Tuning a minibinder against the flavodoxin-like domain of ALT2

The surface this binder covers is formed by helices near either end of the target domain and the loops beside them, with exposed nonpolar side chains bordered by charged ones. It belongs to the flavodoxin-like domain of ALT2, a bifunctional cytochrome P450/NADPH--P450 reductase from Alternaria alternata. Every structure and binding effect described here is computed, not measured.

Target sequence: LAIVHASNSGTSEALAGLLASNAVDRGLGVKSISVANDIVEKLPRDVPVVIITASYNGEPSRNAADFVSWLKSTKQHELEGVRYAVFGCGHRDWASSLFAVPKLIDSLLSTNGAEQIAQMGTSDTGGSTDIYSDFEDWTTKFL

Starting 65-residue minibinder: SDLERRLEEIVREYADRNGAEIEEGLRLAARMAEEGYSDEEILRHVRAFFRVLRRMRRRAEREQQ

Predicted complex (target, then binder):
């Protein structure tokens, strides 16, 4: 299992920690936990990849900008063999662009050959649920 | 500080004394503070983090039987 995270606030890193802890508790290997900009051009094919990101007024977090730019430049078959799932955090105050970045990432991965292993998960900070519980529920779909 | 005291109270209530996970929750609080989140927003996030962490651990322990 490889975990990729990006957020300005560190919430995606905390979610990555929850997933890693749960995976270890279940006897699963965690190959890596990486910031999105550090894994540009390096998505693994030997383990599933979970990508945890946020949108800020329709834009990626500062530590995901290069990763998103790289995905936009990939070619149609370039990501074959990658297996992935995306979780997106949004903020209700930016409703018109609430999950723009995670949706873009999910779409670019699938369009360029990667295989989605779970439907994109979402949570927003303004709703009646909390991000951490929504993430936990989502991870049960593939652990 | 008052935030640190309140964070310690949350840790005592939810943590099973795993140092690495406690450190992650405190790191979350520090980064949110740097980004300008209010103390109340920070505490809400940290409390939710530890509650979910404890629930996930307890579920995993039950499934190992």
């Amino acid at each position: 299992l490889a975990i990729v995270h990006a957020s300005n606030s560190g919430t995606s890193e905390a979610l990555a920690g929850l997933l890693a802890s749960n995976a270890v508790d279940r006897g699963l290997g965690v190959k890596s936990i990486s910031v999105a900009n550090d894994i540009v051009e390096k998505l693994p094919r030997d383990v599933p990849v979970v990508i945890i990101t946020a949108s800020y007024n329709g834009e990626p977090s500062r530590n995901a900008a290069d990763f998103v730019s790289w995905l936009k430049s990939t070619k149609q078959h370039e990501l074959e063999g990658v297996r992935y799932a995306v979780f997106g955090c949004g903020h209700r105050d930016w409703a018109s662009s609430l999950f723009a970045v995670p949706k873009l990432i999910d779409s670019l991965l699938s369009t360029n050959g990667a295989e989605q292993i779970a439907q994109m998960g979402t949570s927003d900070t303004g709703g009646s649920t909390d991000i951490y519980s929504d993430f936990e529920d989502w991870t049960t779909k593939f652990l | 500080s008052d935030l640190e005291r309140r964070l310690e109270e949350i840790v005592r209530e939810y943590a099973d004394r795993n140092g690495a996970e406690i450190e992650e929750g405190l790191r979350l609080a520090a980064r949110m503070a740097e980004e300008g989140y209010s103390d109340e927003e920070i505490l809400r996030h940290v409390r939710a983090f530890f509650r979910v962490l404890r629930r996930m651990r307890r579920r995993a322990e039950r499934e190992q039987q």

Each variant makes one or more swaps in the parent, the best binder so far.

What happens with p.Ala48Val, in the binder's third helix? It is predicted to be strongly deleterious. Alanine rests against target Tyr132, while the valine variant cannot be placed reliably. Valine branches close to the backbone, which may crowd this spot or strain the helix.

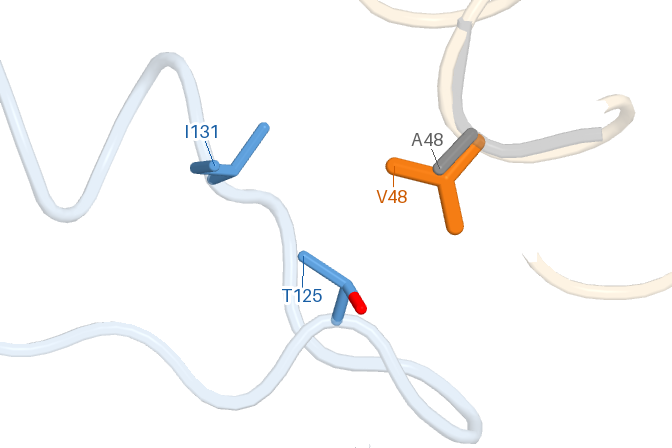
The p.Ala48Val swap near target Thr125 and Ile131, with the old binder overlaid on the new pose (old side chain gray, new orange, target residues blue). Each close-up shows one of several predicted models, with close polar atoms joined by dashes; some don't hold up in repeat predictions, and the text doesn't count them.

How about p.Arg31His with p.Leu53His? The modelled interface deteriorates badly, leaving no dependable pose. In the parent, Arg31 on the second helix touches target Gly10 and forms a salt bridge with Glu13, while binder Leu53 meets target Leu18. Histidine, polar and mostly uncharged, may suit neither role.

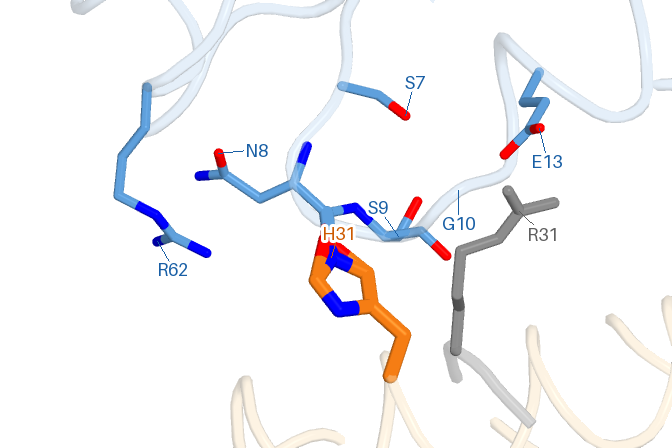
The p.Arg31His swap with target Gly10, Glu13 and Arg62.

What do p.Arg31Phe and p.Glu63Ala do together? They are predicted to impair binding severely, and the binder's placement becomes uncertain. Phenylalanine cannot reproduce the salt bridge to target Glu13, and alanine removes a side chain that grazes target Arg26.

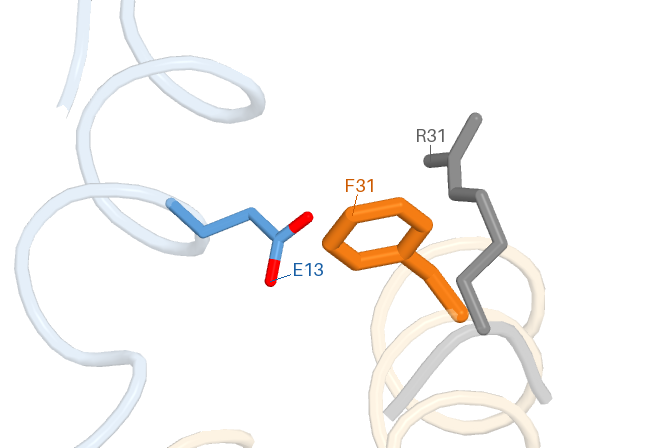
The p.Arg31Phe swap and target Glu13, with the old binder overlaid on the new pose.

And p.Glu63Ala alone? It is predicted to be neutral, so the parent stays. The faint contact with target Arg26 appears dispensable, which points to Phe31 as the likely problem in the previous pair.

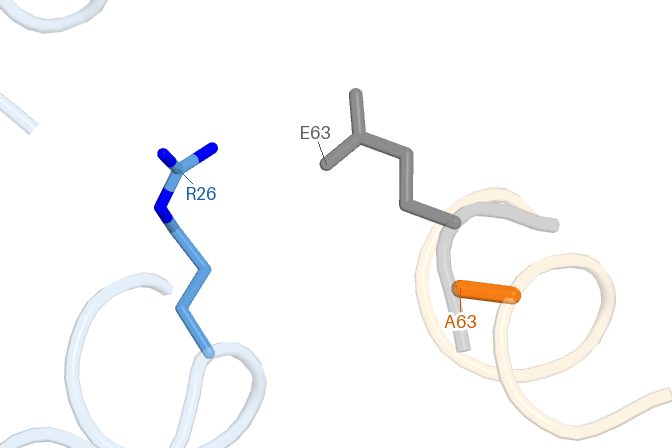
The p.Glu63Ala swap with target Arg26.

What follows from p.His45Tyr, in the third helix? It is predicted to destabilize the complex greatly. Binder His45 lies against target Tyr132 and hydrogen-bonds to it. With tyrosine no convincing arrangement emerges, perhaps because the larger ring cannot keep that geometry.

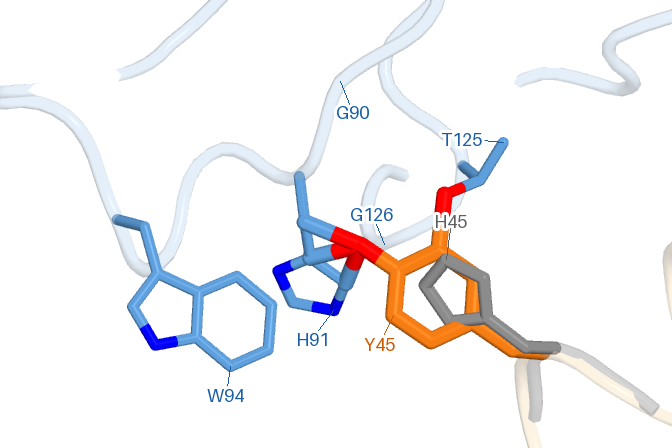
The p.His45Tyr swap near target His91, Trp94 and Thr125, with the old binder overlaid on the new pose.

How do p.Arg31Gln and p.Glu35Ile fare on the second helix? The pair is predicted to be very harmful. It removes the charges that pair with target Glu13 and Arg62, respectively, and the resulting pose is unreliable. The two swaps' shares cannot be separated here.

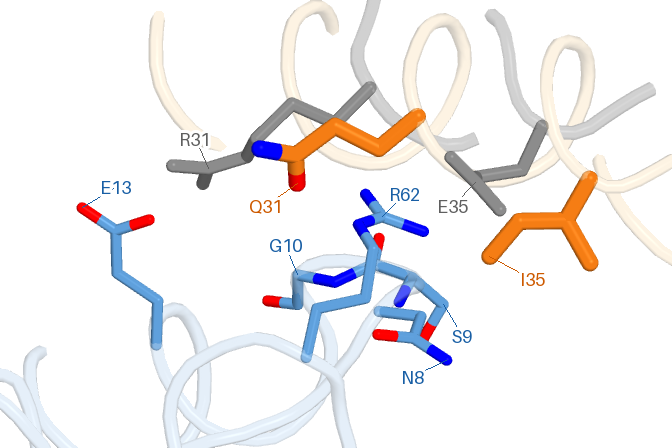
The p.Arg31Gln and p.Glu35Ile swaps with target Asn8, Glu13 and Arg62.

What about p.Met56Arg, toward the end of the third helix? The modelled interface improves, and this variant becomes the parent. Methionine touches target Leu18, Asn22 and Glu136. Arginine still lies along Leu18 and Asn22, but adds hydrogen bonds to Ser21 and the Leu18 backbone, plus a salt bridge to Glu136. Binder Arg55 meanwhile switches from target Glu136 to Asp137. A long chain with a polar tip seems to suit this mixed patch.

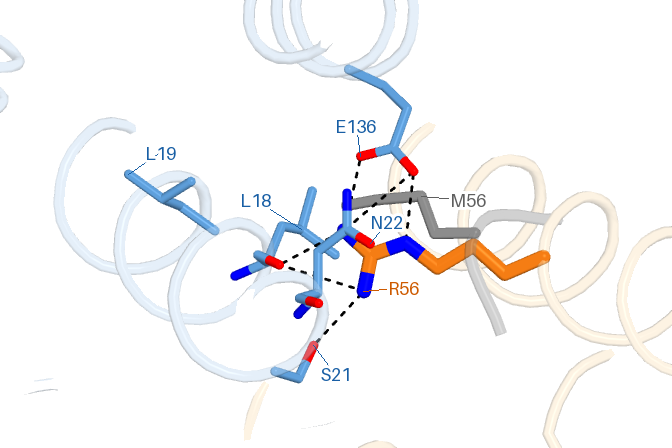
The p.Met56Arg swap with target Leu18, Ser21, Asn22 and Glu136.

What does p.Arg31Lys do to the new parent? It is predicted to be harmless, though it is not adopted. Lysine preserves the contact with target Gly10 and the salt bridge to Glu13, suggesting that positive charge matters more here than arginine's particular shape.

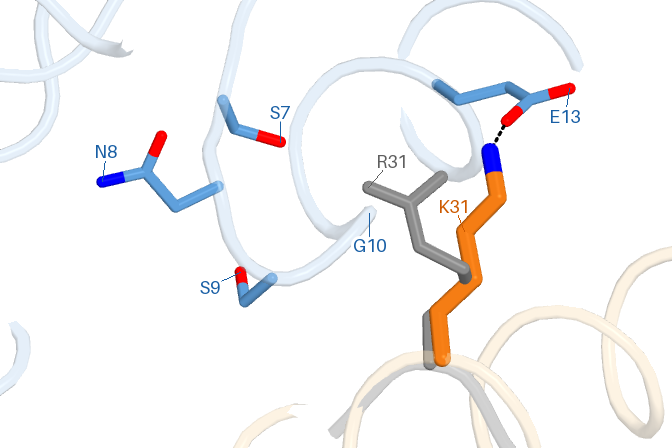
The p.Arg31Lys swap with target Gly10 and Glu13.

And p.Glu35Gln, one helical turn along? The modelled interface holds about level, and the parent stays. Glutamine keeps touching target Asn8 but gives up the salt bridge to Arg62, so that charge pair appears optional.

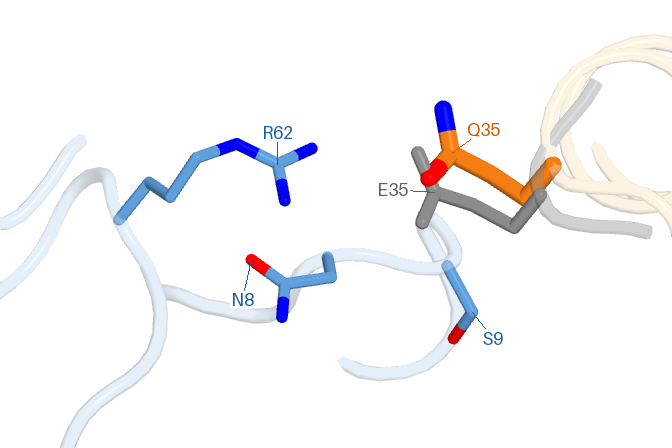
The p.Glu35Gln swap with target Asn8, Ser9 and Arg62.

What comes of p.Glu24Met with p.Asp39Asn? Together they are predicted to be beneficial, and both carry forward. Binder Glu24 only brushes target Glu13 and Ala14, whereas methionine settles against Gly17, and binder Arg27 gains packing with target Glu13. Covering a glycine while removing an acid near another acid plausibly helps. Binder position 39 makes no lasting target contact in either form, but its contribution cannot be excluded.

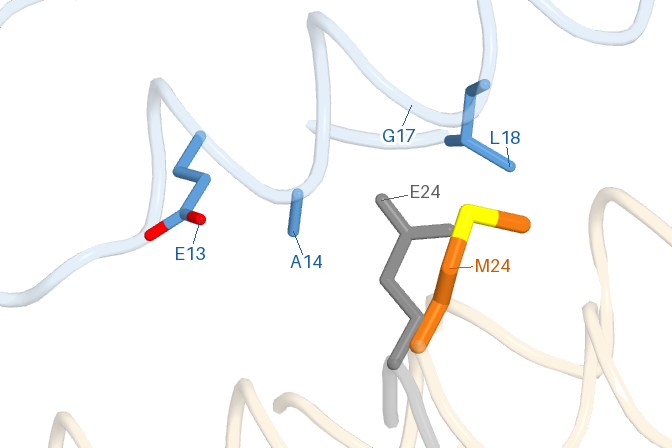
The p.Glu24Met swap with target Glu13, Ala14, Gly17 and Leu18.

How does the second helix take p.Met32Leu? The swap is predicted to be neutral and is not kept. Both side chains merely skim target Ser9 and Thr11, so little changes at this position.

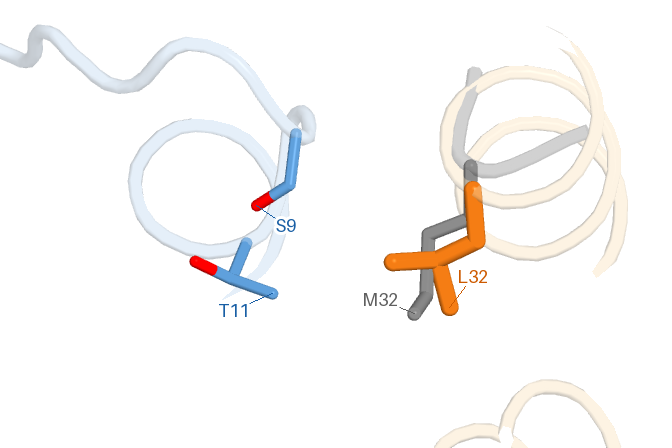
The p.Met32Leu swap with target Ser9 and Thr11.

What does p.His45Tyr do in the current parent? It is again predicted to be strongly deleterious. The histidine's hydrogen bond to target Tyr132 gives way to an unreliable pose. Seeing this in two backgrounds suggests a specific preference for histidine over tyrosine.

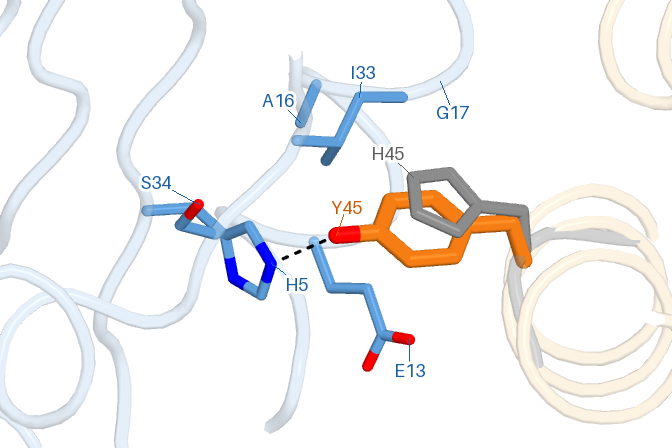
The p.His45Tyr swap near target Glu13, Gly17 and Ile33, with the old binder overlaid on the new pose.

What about p.Ala48Gln? It is predicted to improve binding slightly and joins the parent. Glutamine retains alanine's contact with target Tyr132, reaches Asp130 and hydrogen-bonds to the Thr129 backbone, as binder Arg44 now does too. There is room for a longer side chain, so valine's earlier trouble may reflect branching more than size.

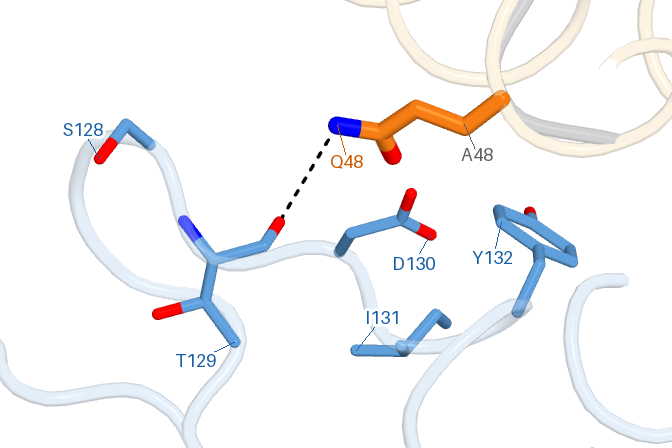
The p.Ala48Gln swap with target Thr129, Asp130 and Tyr132.

And p.Gln48Gly at the same position? It is predicted to be mildly harmful, so glutamine stays. Glycine hardly reaches target Asp130 and Tyr132, and the hydrogen bonds to Thr129 disappear. New contacts from binder Gly36 and Tyr37 to target Arg92 apparently do not compensate.

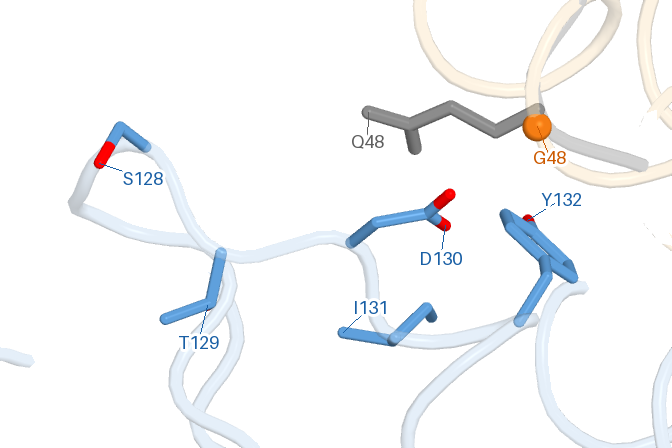
The p.Gln48Gly swap with target Thr129, Asp130 and Tyr132.

What happens when p.Ile22Val accompanies p.Met32Leu? The modelled interface probably deteriorates, and neither swap is kept. Binder position 22 has no persistent target contact, and position 32 still only grazes target Ser9 and Thr11. Binder Arg27 and Arg56 lose some packing, but contacts at the swapped sites do not explain the result.

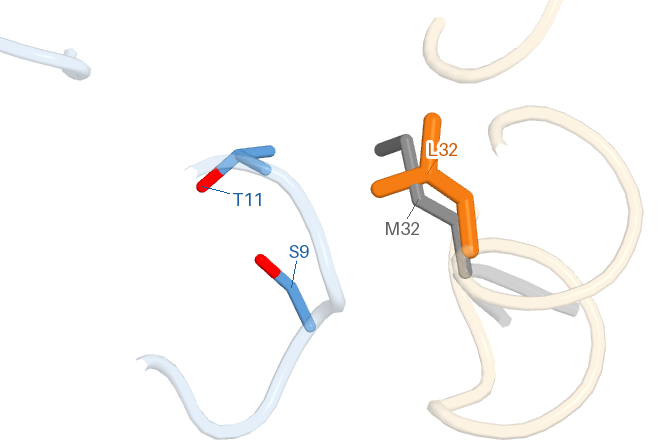
The p.Met32Leu swap beside target Ser9 and Thr11.

How do p.Gln48Leu and p.Arg56Gln behave together? They are predicted to be neutral, leaving the parent in place. Leucine covers target Asp130 and Tyr132 without the hydrogen bond to Thr129. Binder Gln56 loses the salt bridge to target Glu136 and the bond to Ser21, but still bonds to the Leu18 backbone. New hydrogen bonds elsewhere, to target Ser7, His91 and Gly127, may offset the losses.

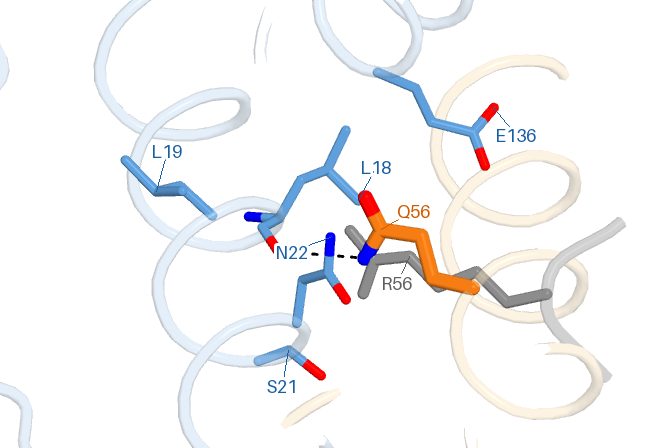
The p.Arg56Gln swap with target Leu18, Ser21, Asn22 and Glu136.

What of p.Tyr37Leu with p.Phe49Val? This variant is predicted to destabilize the complex. In the binder's loop, leucine keeps tyrosine's contact with target Ser9. Binder Phe49, however, spans target Ala14, Leu18 and Tyr132, and valine reaches only Tyr132. Losing that bridge between the target's helices is a plausible cause, although the loop swap may contribute.

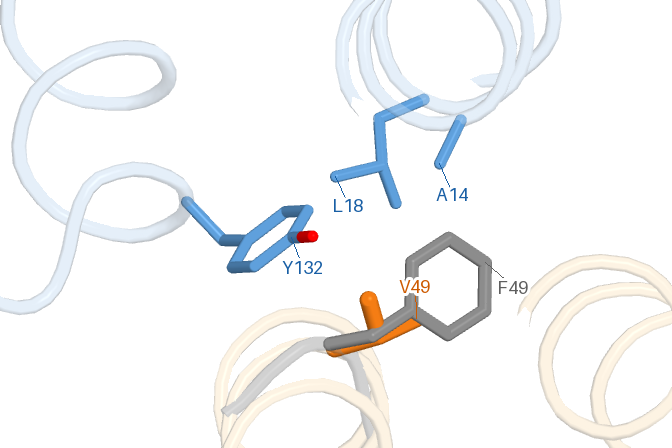
The p.Phe49Val swap with target Ala14, Leu18 and Tyr132.

And p.Phe49Ile with p.Arg56Gln? The pair is predicted to impair binding. Isoleucine touches the same target residues as phenylalanine, while glutamine again gives up the salt bridge to target Glu136. Since Gln56 is tolerated alongside binder Leu48, suspicion falls on the missing aromatic ring, though the contacts alone do not settle it.

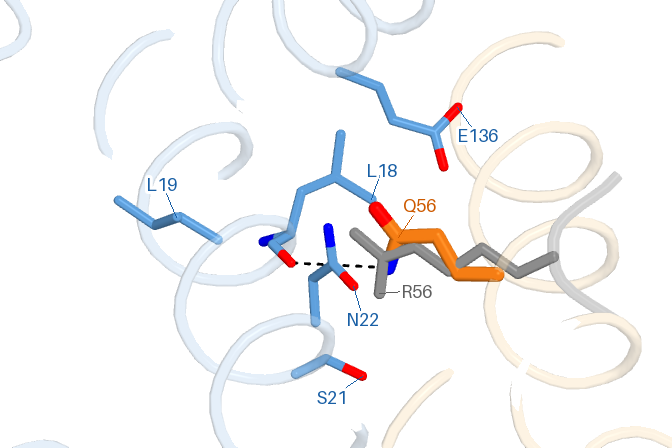
The p.Arg56Gln swap beside target Leu18, Asn22 and Glu136.

What results from p.Tyr37Asn with p.Arg56Leu? The modelled interface deteriorates sharply. Asparagine loses touch with target Ser9. Leucine still lies against target Leu18, Asn22 and Glu136, but cannot make arginine's hydrogen bonds or salt bridge. Binder Leu28 also loses its packing with target Thr11 and Tyr132. Either swap, or both, could be responsible.

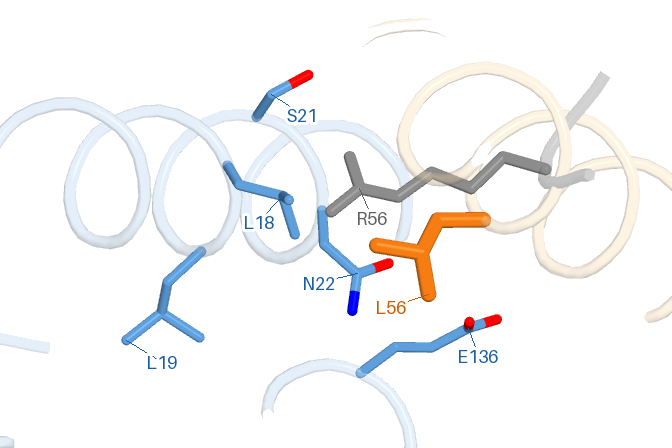
The p.Arg56Leu swap with target Leu18, Ser21, Asn22 and Glu136.

The best design overall carries p.Glu24Met, p.Asp39Asn, p.Ala48Gln and p.Met56Arg. It is predicted to improve greatly on the starting binder, with moderate confidence in the modelled interface.

Final sequence: SDLERRLEEIVREYADRNGAEIEMGLRLAARMAEEGYSNEEILRHVRQFFRVLRRRRRRAEREQQ

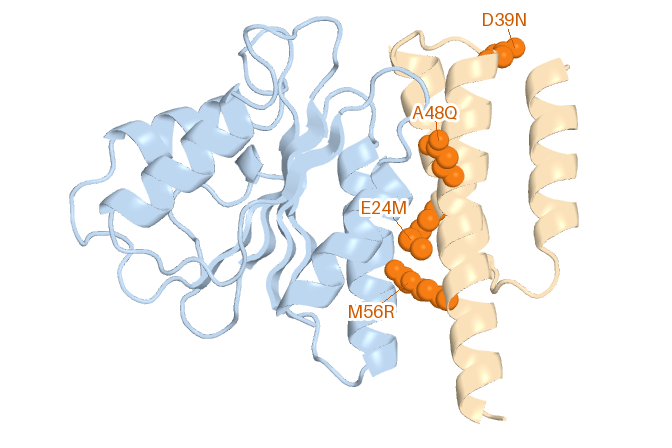
The whole final complex, with the target pale blue, the binder pale orange and side chains that differ from the start as orange spheres.

The predictions favor a binder that covers target Ala14, Leu18 and Tyr132 with nonpolar side chains, here Leu28, Phe49, Val52 and Leu53. Within that center, they favor an aromatic ring at binder position 49 and a histidine at 45 that hydrogen-bonds to target Tyr132.

Around it, they favor a positive charge at binder position 31 facing target Glu13, and a long hydrogen-bond donor at 56 that reaches the target's Leu18 backbone, with arginine also pairing with Glu136. Glutamine at binder position 48 adds a little, and methionine at 24 is favored in company with asparagine at 39. The binder's negative charges at 35 and 63 appear expendable. The models argue against valine at 48 and tyrosine at 45 and, on the less direct evidence of paired swaps, against uncharged residues at 31, smaller branched residues at 49, and asparagine at 37 combined with leucine at 56.